# Fitting an antibody to a surface of acids and exposed hydrophobes

This site on a BDI-0842-like domain-containing protein from Bacteroidales poses a mixed chemical problem. Aspartates and glutamates sit close to exposed phenylalanine and leucine side chains. Covering a greasy patch is usually favorable, but covering a carboxylate strips away water that something must replace.

The target sequence: MKKILFLMTIIIAFSCGGGKTEVIGADKYIDTITGFSCEKAAVTDNGFLVIAIDADSDSGYDMLASQFLEEAKKEGVSGLKGVLIVDIKNAKFEQGAVVGKRIGKAYK

The starting antibody Fv: VH: QVQLVQSGAEVKKPGSSVKVSCKASGYTSRRSSIHWVRQAPGQGLEWIGVIVLNSGTTAYNQKFKGRATITADKSTSTAYMELSSLRSEDTAVYYCARMEREDGYGGEINIVWGQGTLVTVSS VL: QIQLTQSPSSLSASVGDRVTITCSASSSVGYKYWYQQKPGKAPKAWIYKRSNLYSGVPSRFSGSGSGTDYTLTISSLQPEDFATYYCQQEFFTQATFGGGTKVEIK

Predicted structure:
């Protein structure tokens, strides 16, 4: 019987002094998708849109992240460095940051 | 808990437009969207588009190529779908479906359908 | 746009049979739903997020699957289960329905 090793990735959003990324238009987009396309979403201080889903897997969500990034841009969100996907079951949303296992990514 | 009542059946000529209404009654959630779906006689369900009431965002099935327009009037709790340049192939029952979500993880996604509106397009 | 292939398009089965309906998607993204529709009636929400039964749905129904393939199963078919079942998948504001599976009781 093969063991499946799960890699835990902690997402730590850094707020560097004087260097916050300005993301514009994300509040409307987050309000649109929350509850329908994801469970929760927030923009981190360092300019990532973090999207929590009720995930079936610990990995393999890079295409989903890319589709969210493309759609957010189409809906008028600017300034994003990328989209990160986390599982709602093990993520904590804090002020300006999200801590949890990253299961997908797409960068600008 | 929420109930949807649609406007009555319509008979239309080719080339005209129809506007179907969908009125909600009862308690509604802060997070809601209204989808429009049609079903031609003997056929399956076909998605037309949506309005997300939280943000006012609309989206459409590409098939309708700007013929469909979805709006909402929050003061009357009524959504509308207008389909223009009608053809005989547009003969169908038109449904609204309201999707509601309470805040927080683990909550049920509540989906309620209207009774349907028959639109007949004939010469 | 996500494409859904639902199979079979129709089936006939006896009371007590196990019935499985399959939905195959062009992409694994988004949330997955099932609806039951009886003749002359609006569809009813049956299963949400692939495997969660709505209140009032009999426990003989289940949903399962992973990736691009997901199923609705009726463990022991009953006469009241005569209906057409639709899968649906939604990502962002775009939704797609499967072609439907008509279940007839012999």
């Amino acid at each position: 019987m093969k063991k499946i090793l799960f890699l835990m990735t902690i997402i730590i959003a850094f707020s560097c002094g004087g260097g916050k990324t300005e993301v514009i238009g994300a509040d409307k987009y987050i309000d649109t998708i929350t509850g329908f396309s994801c469970e929760k979403a927030a923009v981190t201080d360092n300019g990532f849109l973090v999207i929590a889903i009720d995930a079936d897997s610990d990995s393999g969500y890079d295409m989903l992240a890319s589709q969210f990034l493309e759609e957010a841009k189409k809906e008028g969100v600017s300034g994003l460095k990328g989209v990160l996907i986390v599982d709602i079951k093990n993520a904590k949303f804090e002020q300006g940051a999200v801590v949890g296992k990253r299961i997908g990514k797409a960068y600008k | 808990q929420v109930q949807l009542v649609q406007s009555g059946a319509e008979v239309k000529k080719p080339g005209s437009s129809v506007k179907v209404s969908c009125k909600a009654s009862g308690y509604t959630s802060r997070r809601s969207s209204i989808h429009w779906v049609r079903q031609a006689p003997g056929q399956g369900l076909e998605w037309i588009g949506v309005i997300v009431l939280n943000s006012g965002t609309t989206a459409y099935n590409q098939k309708f190529k700007g013929r469909a327009t979805i709006t909402a009037d929050k003061s009357t709790s009524t959504a509308y779908m207008e389909l223009s340049s009608l053809r005989s192939e547009d003969t169908a029952v038109y449904y609204c479906a309201r999707m509601e979500r309470e805040d927080g993880y683990g909550g049920e996604i509540n989906i309620v359908w209207g009774q349907g509106t028959l639109v007949t397009v004939s010469s | 746009q996500i494409q859904l292939t639902q199979s079979p398009s129709s089936l006939s089965a006896s009371v007590g049979d196990r019935v499985t309906i399959t939905c195959s998607a062009s992409s694994s993204v988004g949330y997955k739903y099932w609806y039951q529709q009886k003749p002359g009636k609006a569809p009813k929400a049956w299963i949400y997020k692939r495997s969660n039964l709505y209140s009032g749905v009999p426990s003989r129904f289940s949903g399962s699957g992973s990736g691009t393939d997901y199923t609705l199963t009726i463990s022991s078919l009953q006469p009241e289960d005569f209906a057409t079942y639709y899968c649906q998948q939604e990502f962002f504001t775009q939704a797609t329905f499967g072609g439907g599976t008509k279940v007839e009781i012999k």

The structures and binding effects described here, however plausible, are computed predictions rather than measurements. Binder residues carry HC or LC for heavy or light chain, and all others belong to the target. Numbering runs sequentially along each chain. Each variant is compared with the baseline, the best design so far, and its mutations are kept only if it is predicted to do better.

## LC CDR3 and the helical face

Would HC p.Glu102Pro/p.Asp103Thr with LC p.Phe91Asp hurt how this binder sticks to the target? Yes, it is predicted to hurt badly. In the baseline, LC Phe91 rests against Leu64, Gln67 and Phe68 on a target helix, while the two HC acids have no lasting partner. The variant has no reliable bound structure. A charge facing that helix is one suspect, and a proline constraining HC CDR3 is another, but their effects are entangled here.

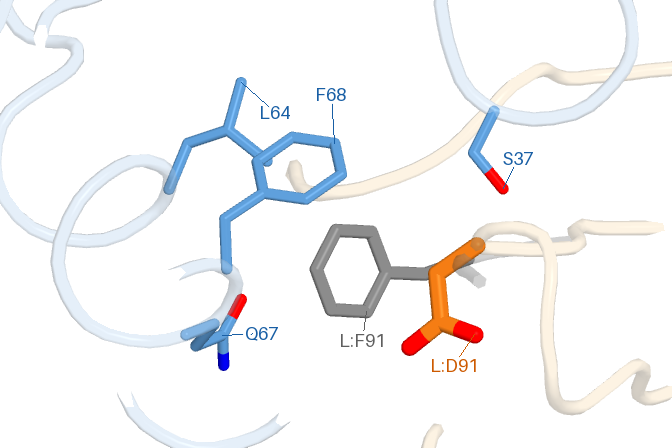
LC p.Phe91Asp overlaid on the earlier pose, with the old side chain gray, the new one orange, and target Ser37, Leu64, Gln67 and Phe68 blue. Dashes in these pictures mark polar contacts in a single prediction; the discussion ignores those that don't recur across predictions.

Does LC p.Phe91Asp alone raise, lower or preserve binding? It lowers predicted binding. The aspartate gives up the ring's helix contacts and only grazes Ser37. The whole binder shifts, bringing HC His35 onto Phe36 while HC Val52 leaves Thr32. A short, charged side chain seems a poor cover for this largely hydrophobic patch. The triple mutant fares worse still, suggesting that its HC mutations add a cost.

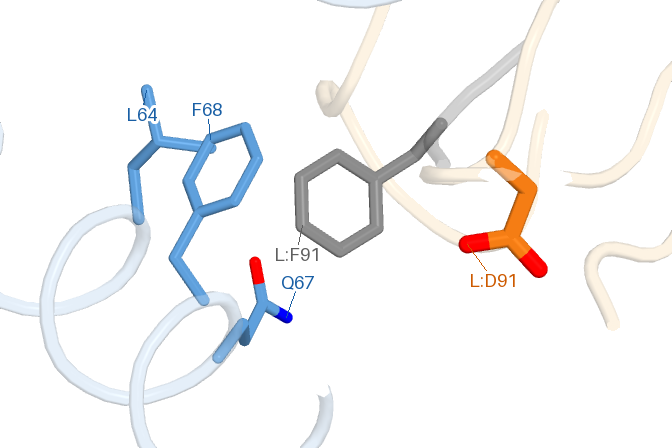
LC p.Phe91Asp beside target Leu64, Gln67 and Phe68.

Relative to the baseline, is LC p.Phe92His a tighter or a looser binder? Looser, by prediction. The phenylalanine nestles against Tyr29, Ile33 and Glu71. Histidine keeps the backbone hydrogen bond to Ser37 and adds hydrogen bonds to Tyr29 and Glu71, but loses the Ile33 contact, while HC Arg31 comes off Phe36. New polar bonds must compete with water, and these apparently fail to repay the lost nonpolar packing.

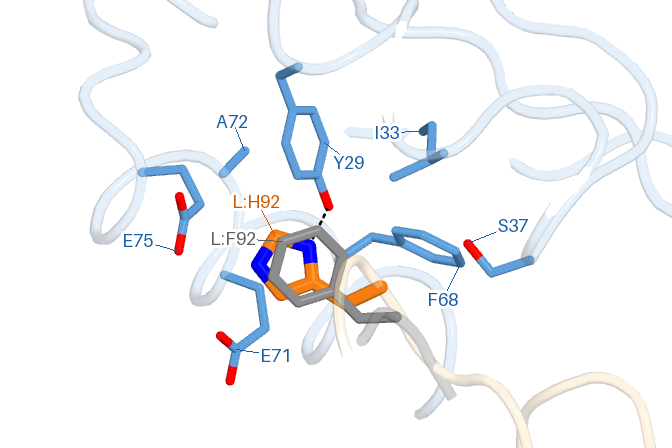
LC p.Phe92His among target Tyr29, Ile33, Ser37 and Glu71.

## Around target Glu39 and Asp31

Which better describes HC p.Thr57Gln/p.Arg101His/p.Tyr105Asn, a stronger binder or a weaker one? A much weaker one is predicted. In the baseline, HC Thr57 hydrogen-bonds to Thr32, HC Arg101 bonds to the Gly35 backbone and forms a salt bridge with Glu39, and HC Tyr105 lies against Glu39, Asp54 and Ile88. No dependable pose emerges for the variant. A shorter, mostly neutral histidine probably cannot do the arginine's job, though any of the mutations could contribute.

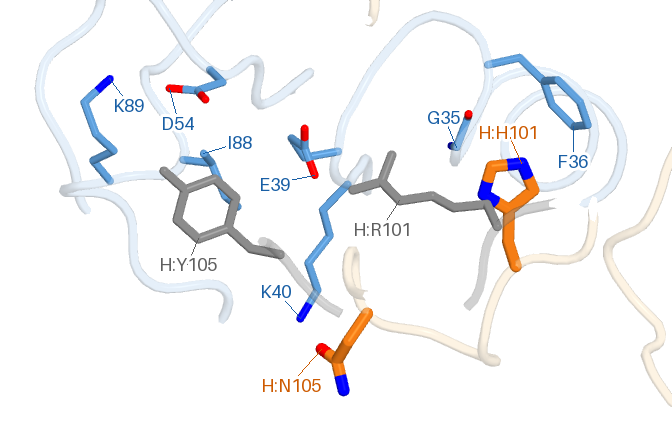
HC p.Arg101His/p.Tyr105Asn with target Gly35, Glu39, Asp54 and Ile88.

Does LC p.Tyr31Phe make the binder stickier? No, it is expected to be less sticky. The tyrosine touches Phe36 and hydrogen-bonds to Glu39. Phenylalanine still fits against Gly35, Phe36, Cys38 and Glu39, but has no hydroxyl to offer the acid. The salt bridge from LC Lys49 to Asp54 also disappears. The likely lesson is that a ring covering this carboxylate should bring a hydrogen-bond donor.

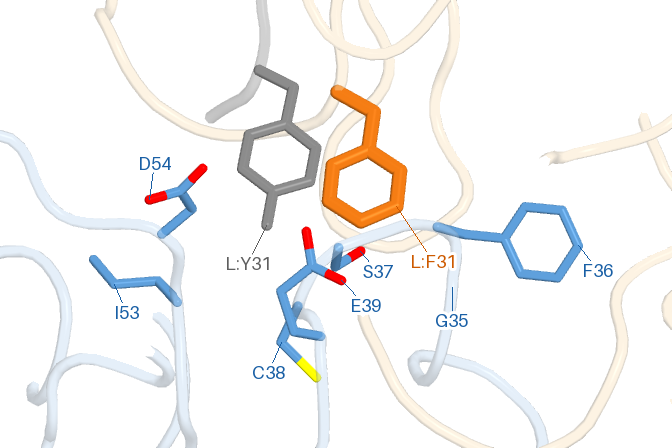
LC p.Tyr31Phe next to target Gly35, Phe36, Cys38 and Glu39.

Does HC p.Arg31Phe lose or gain affinity? It loses predicted affinity. The arginine holds Asp31 through both a salt bridge and a bond to its backbone, and lies along Thr34 and Phe36. Phenylalanine retains only the Thr34 contact. The ring supplies bulk, but this spot appears to call for positive charge and hydrogen bonding as well.

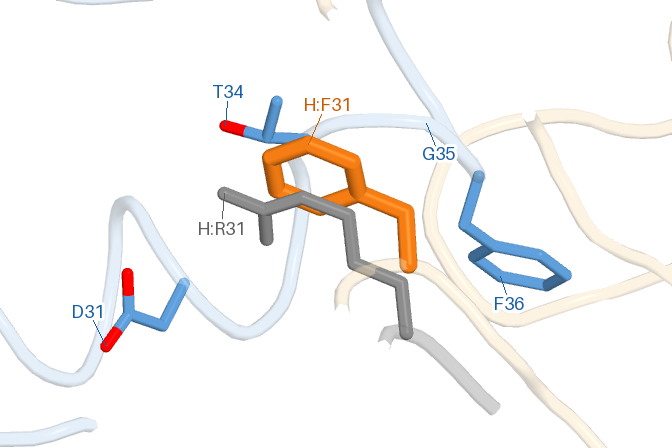
HC p.Arg31Phe facing target Asp31, Thr34, Gly35 and Phe36.

Would HC p.Ser32Asn/p.Ile34Asp/p.Gly106Tyr hurt binding? No, it is actually predicted to help, and this variant becomes the baseline. Where HC Gly106 only skims Glu39, the tyrosine lies against Glu39, Ile88 and Lys89, while neighboring HC Tyr105 withdraws from Glu39 and Ile88. HC position 32 stays at the fringe of Phe36, and HC position 34 has no stable contact in either form. The added ring is the most visible explanation, but it is not tested alone, so the credit belongs to the set.

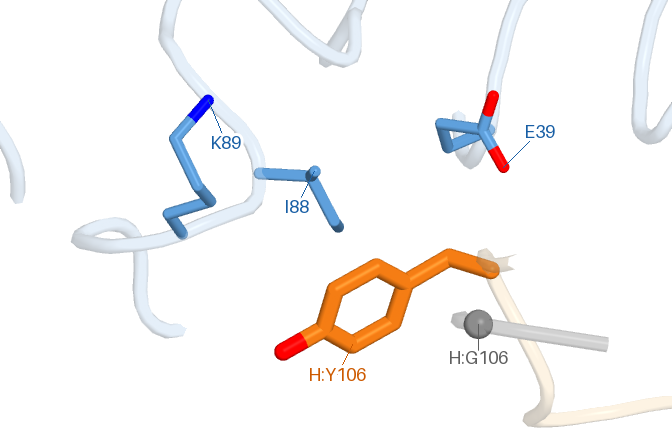
HC p.Gly106Tyr with target Glu39, Ile88 and Lys89.

Does HC p.Arg31Thr raise, lower or preserve binding? It lowers predicted binding sharply. The baseline arginine still grips Asp31 and touches Thr34, whereas the threonine variant cannot be placed on the target with confidence. Threonine is polar, but short and uncharged. Together with the phenylalanine result, this suggests that the position depends on arginine's combination of reach and charge.

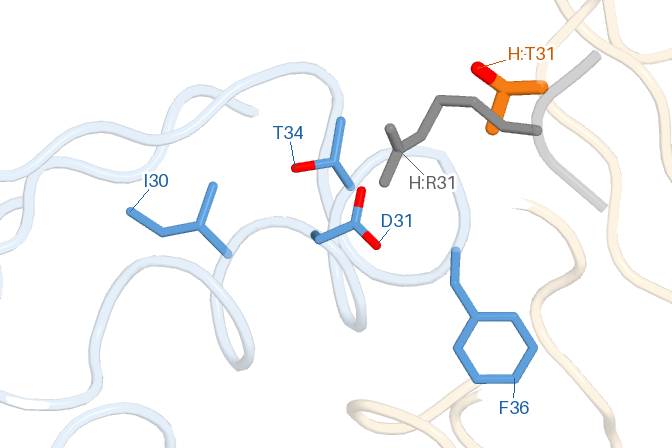
HC p.Arg31Thr near target Ile30, Asp31, Thr34 and Phe36.

## The CDR2 loops and the acidic patches

Is HC p.Ser55Asn tighter or looser than the baseline? It is modelled as tighter, and the mutation is carried forward. Serine hydrogen-bonds to Thr32 and merely touches Asp31. Asparagine bonds to both and also reaches Lys28, so its longer amide plausibly spans this stretch of helix better. Farther away, HC Tyr105 picks up Lys40 and Ile88, and HC Tyr106 leaves Glu39.

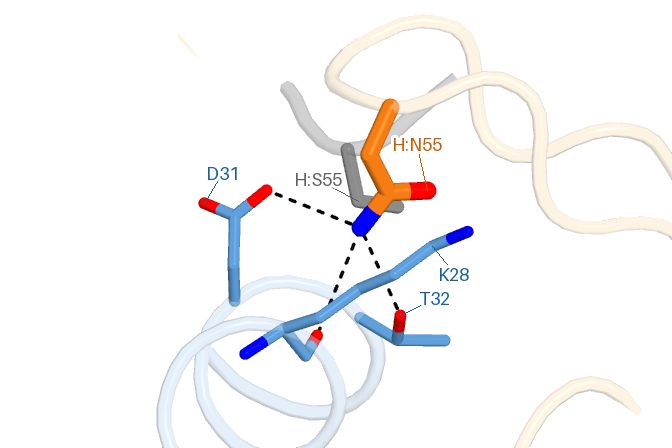
HC p.Ser55Asn beside target Lys28, Asp31 and Thr32.

Is LC p.Lys49Arg better described as a stronger binder or a weaker one? A far weaker one, according to the prediction. Both side chains form salt bridges with Glu39 and Asp54, although arginine loses the close packing against Asp54. HC Tyr105 also releases Lys40 and Ile88 as HC Tyr106 returns to Glu39. The broader guanidinium group may fit less comfortably, but the contacts do not explain so large a drop.

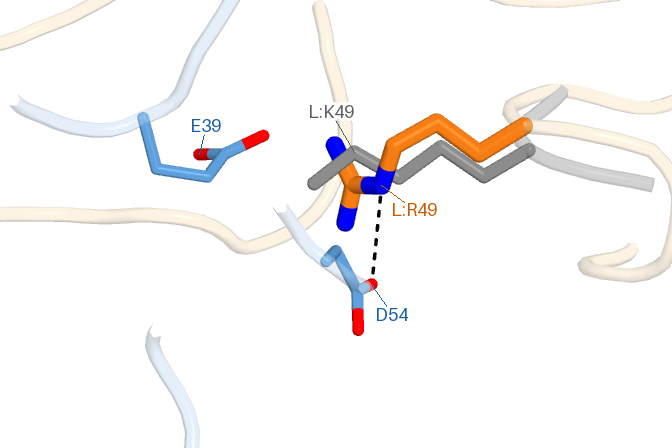
LC p.Lys49Arg with target Glu39 and Asp54.

Does HC p.Asn54Arg/p.Arg101Tyr/p.Tyr106Phe make the binder stickier? No, it is predicted to be much less sticky, and no trustworthy pose is found. HC Asn54 is only a marginal neighbor of Asp31 in the baseline, but HC Arg101 engages Gly35 and Glu39, and HC Tyr106 hydrogen-bonds to the backbone of Ile88 and Lys89. Removing the charge from one and the hydroxyl from the other could both matter, though neither effect is isolated.

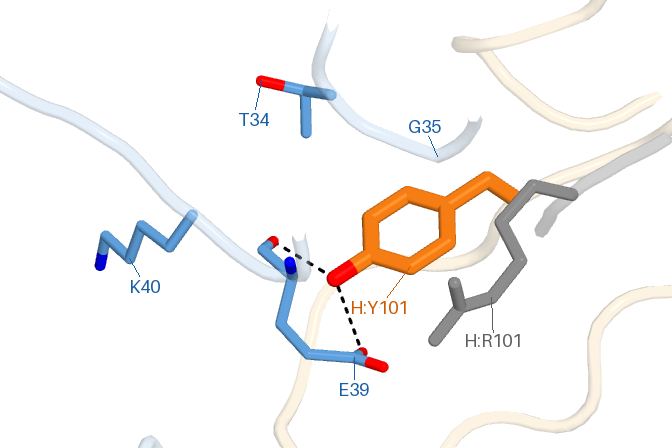
HC p.Arg101Tyr near target Thr34, Gly35, Glu39 and Lys40.

Does HC p.Ile109Tyr lose or gain affinity? It loses a great deal of computed affinity. Isoleucine hardly reaches Gly35, while tyrosine presses against Gly35 and Phe36 and hydrogen-bonds to Glu39. That looks attractive locally, but HC Arg101 loses its bond to the Gly35 backbone, and HC Tyr105 lets go of Lys40. The ring may be crowding a spot that the arginine already serves well.

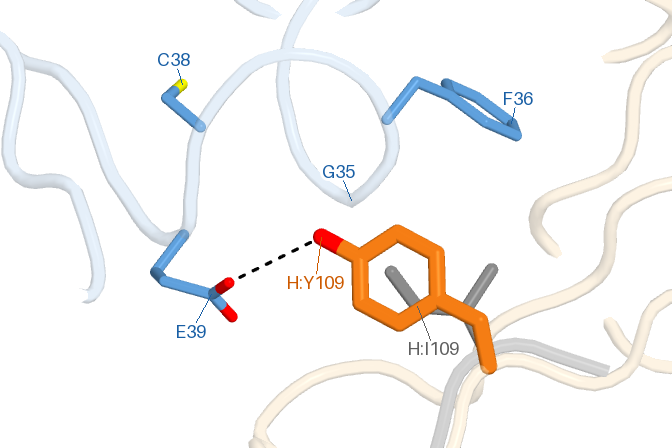
HC p.Ile109Tyr beside target Gly35, Phe36, Cys38 and Glu39.

## The aromatic contacts and HC CDR3

Would HC p.Asn54Ile/p.Tyr105Lys with LC p.Tyr31Leu hurt binding? Yes, it is expected to hurt severely. In the baseline, LC Tyr31 bonds to Glu39 and the Asp54 backbone, HC Tyr105 contacts Lys40 and Ile88, and HC Asn54 makes little contact. The variant's pose is too uncertain to read. Leucine cannot make the tyrosine's hydrogen bonds, and a new lysine might repel Lys40, but the blame cannot be divided.

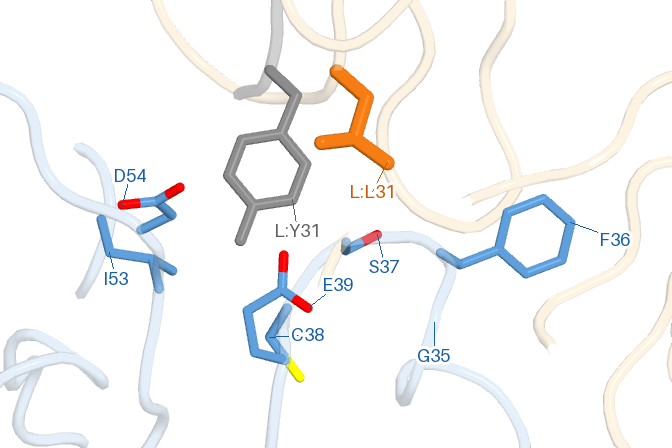
LC p.Tyr31Leu among target Phe36, Ser37, Glu39 and Asp54.

Does HC p.Met99Tyr with LC p.Tyr31Asn/p.Phe91Trp raise, lower or preserve binding? It greatly lowers modelled binding. HC Met99 sits against Phe36, whereas its replacement finds no lasting partner. LC Asn31 only brushes the target, without the tyrosine's hydrogen bonds, and LC Trp91 keeps Leu64 and Gln67 but loses Phe68 and Glu71. The binder shifts, breaking the bonds from HC Arg31 and HC Arg101 to the target backbone. The damage looks spread across the interface, with no single culprit established.

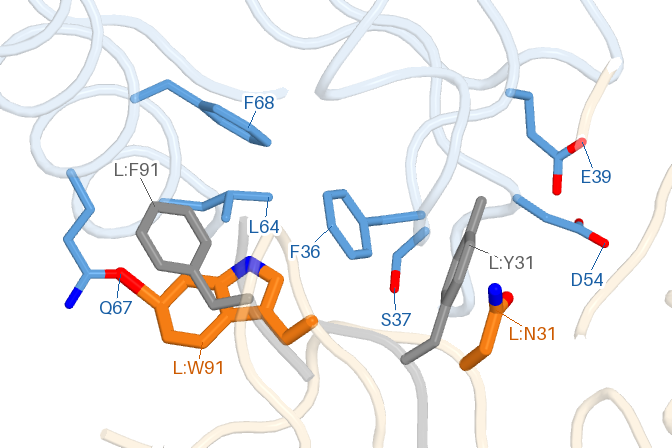
LC p.Tyr31Asn/p.Phe91Trp with target Glu39, Asp54, Leu64, Gln67 and Phe68.

Relative to the baseline, is HC p.Tyr105Trp tighter or looser? Tighter in the prediction, so it becomes the baseline. The tyrosine hydrogen-bonds to Lys40 and touches Ile88, yet tryptophan only grazes Glu39. HC Tyr106 also loses its bonds to the Ile88 and Lys89 backbone. These contacts do not account for the gain, and they caution against blaming earlier losses on the Lys40 interaction alone.

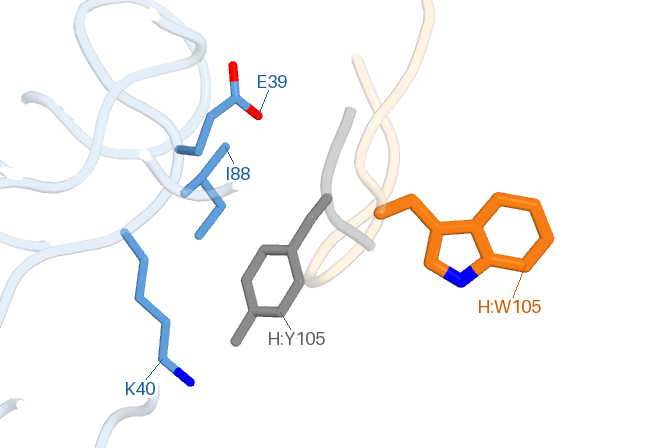
HC p.Tyr105Trp near target Glu39, Lys40 and Ile88.

Which better describes HC p.Asp103Ser, a stronger binder or a weaker one? A weaker one is predicted, so the aspartate stays. Neither side chain makes steady contact with the target, though a hydrogen bond from LC Ser27 to Gln67 disappears. An indirect effect on the shape of HC CDR3 is possible, but the local contacts offer no explanation.

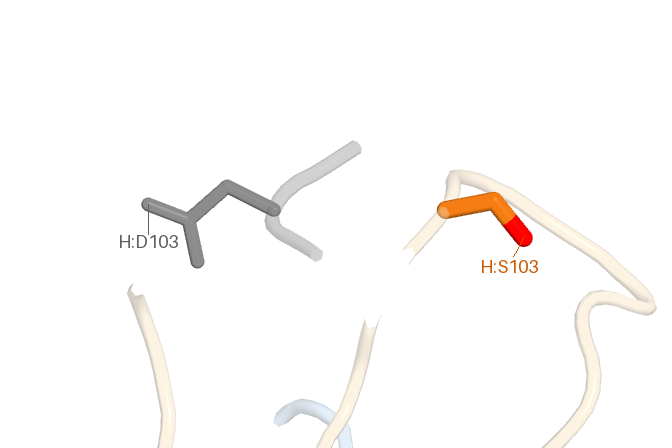
HC p.Asp103Ser with the old binder overlaid on the new pose and no target residue close enough to draw.

## What this target wants from a binder

The best design overall carries HC p.Ser32Asn/p.Ile34Asp/p.Ser55Asn/p.Tyr105Trp/p.Gly106Tyr with an unchanged LC. It is predicted to bind far better than the start, and its interface is modelled with confidence.

Its sequence: VH: QVQLVQSGAEVKKPGSSVKVSCKASGYTSRRNSDHWVRQAPGQGLEWIGVIVLNNGTTAYNQKFKGRATITADKSTSTAYMELSSLRSEDTAVYYCARMEREDGWYGEINIVWGQGTLVTVSS VL: QIQLTQSPSSLSASVGDRVTITCSASSSVGYKYWYQQKPGKAPKAWIYKRSNLYSGVPSRFSGSGSGTDYTLTISSLQPEDFATYYCQQEFFTQATFGGGTKVEIK

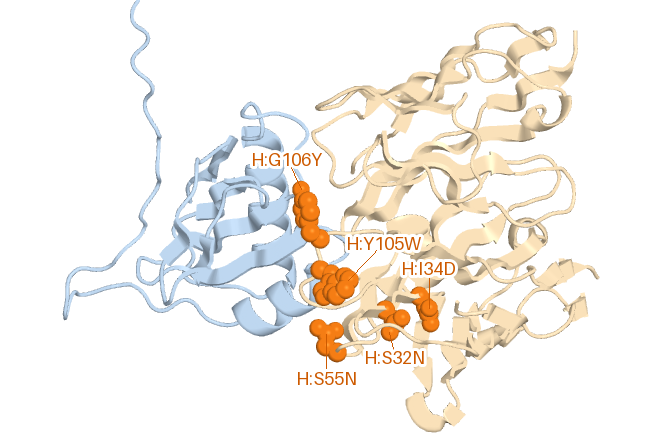
The whole final complex, with the target pale blue, the binder pale orange and side chains that differ from the start as orange spheres.

The predictions favor well-fitted partners for the target's acids. HC Arg31 pairs with Asp31, HC Arg101 with Glu39, and LC Lys49 with Glu39 and Asp54, while LC Lys32 and LC Arg50 meet Asp56. Neutral hydrogen-bonding groups complete the arrangement, with the LC Tyr31 hydroxyl on Glu39 and HC Asn55 spanning Asp31 and Thr32.

On the helical face, they favor phenylalanine at LC positions 91 and 92, while HC Ser33 and HC Met99 cover Phe36 in the nearby loop. Large aromatics are preferred at HC positions 105 and 106, although the tryptophan's benefit is unexplained and the tyrosine arrives with other mutations.

They disfavor removing charges or donors from the acids' partners, making the LC CDR3 phenylalanines polar, and putting tyrosine at HC position 109. Even mild-looking mutations deserve caution, since arginine for LC Lys49 and serine for the noncontacting HC Asp103 both reduce predicted binding.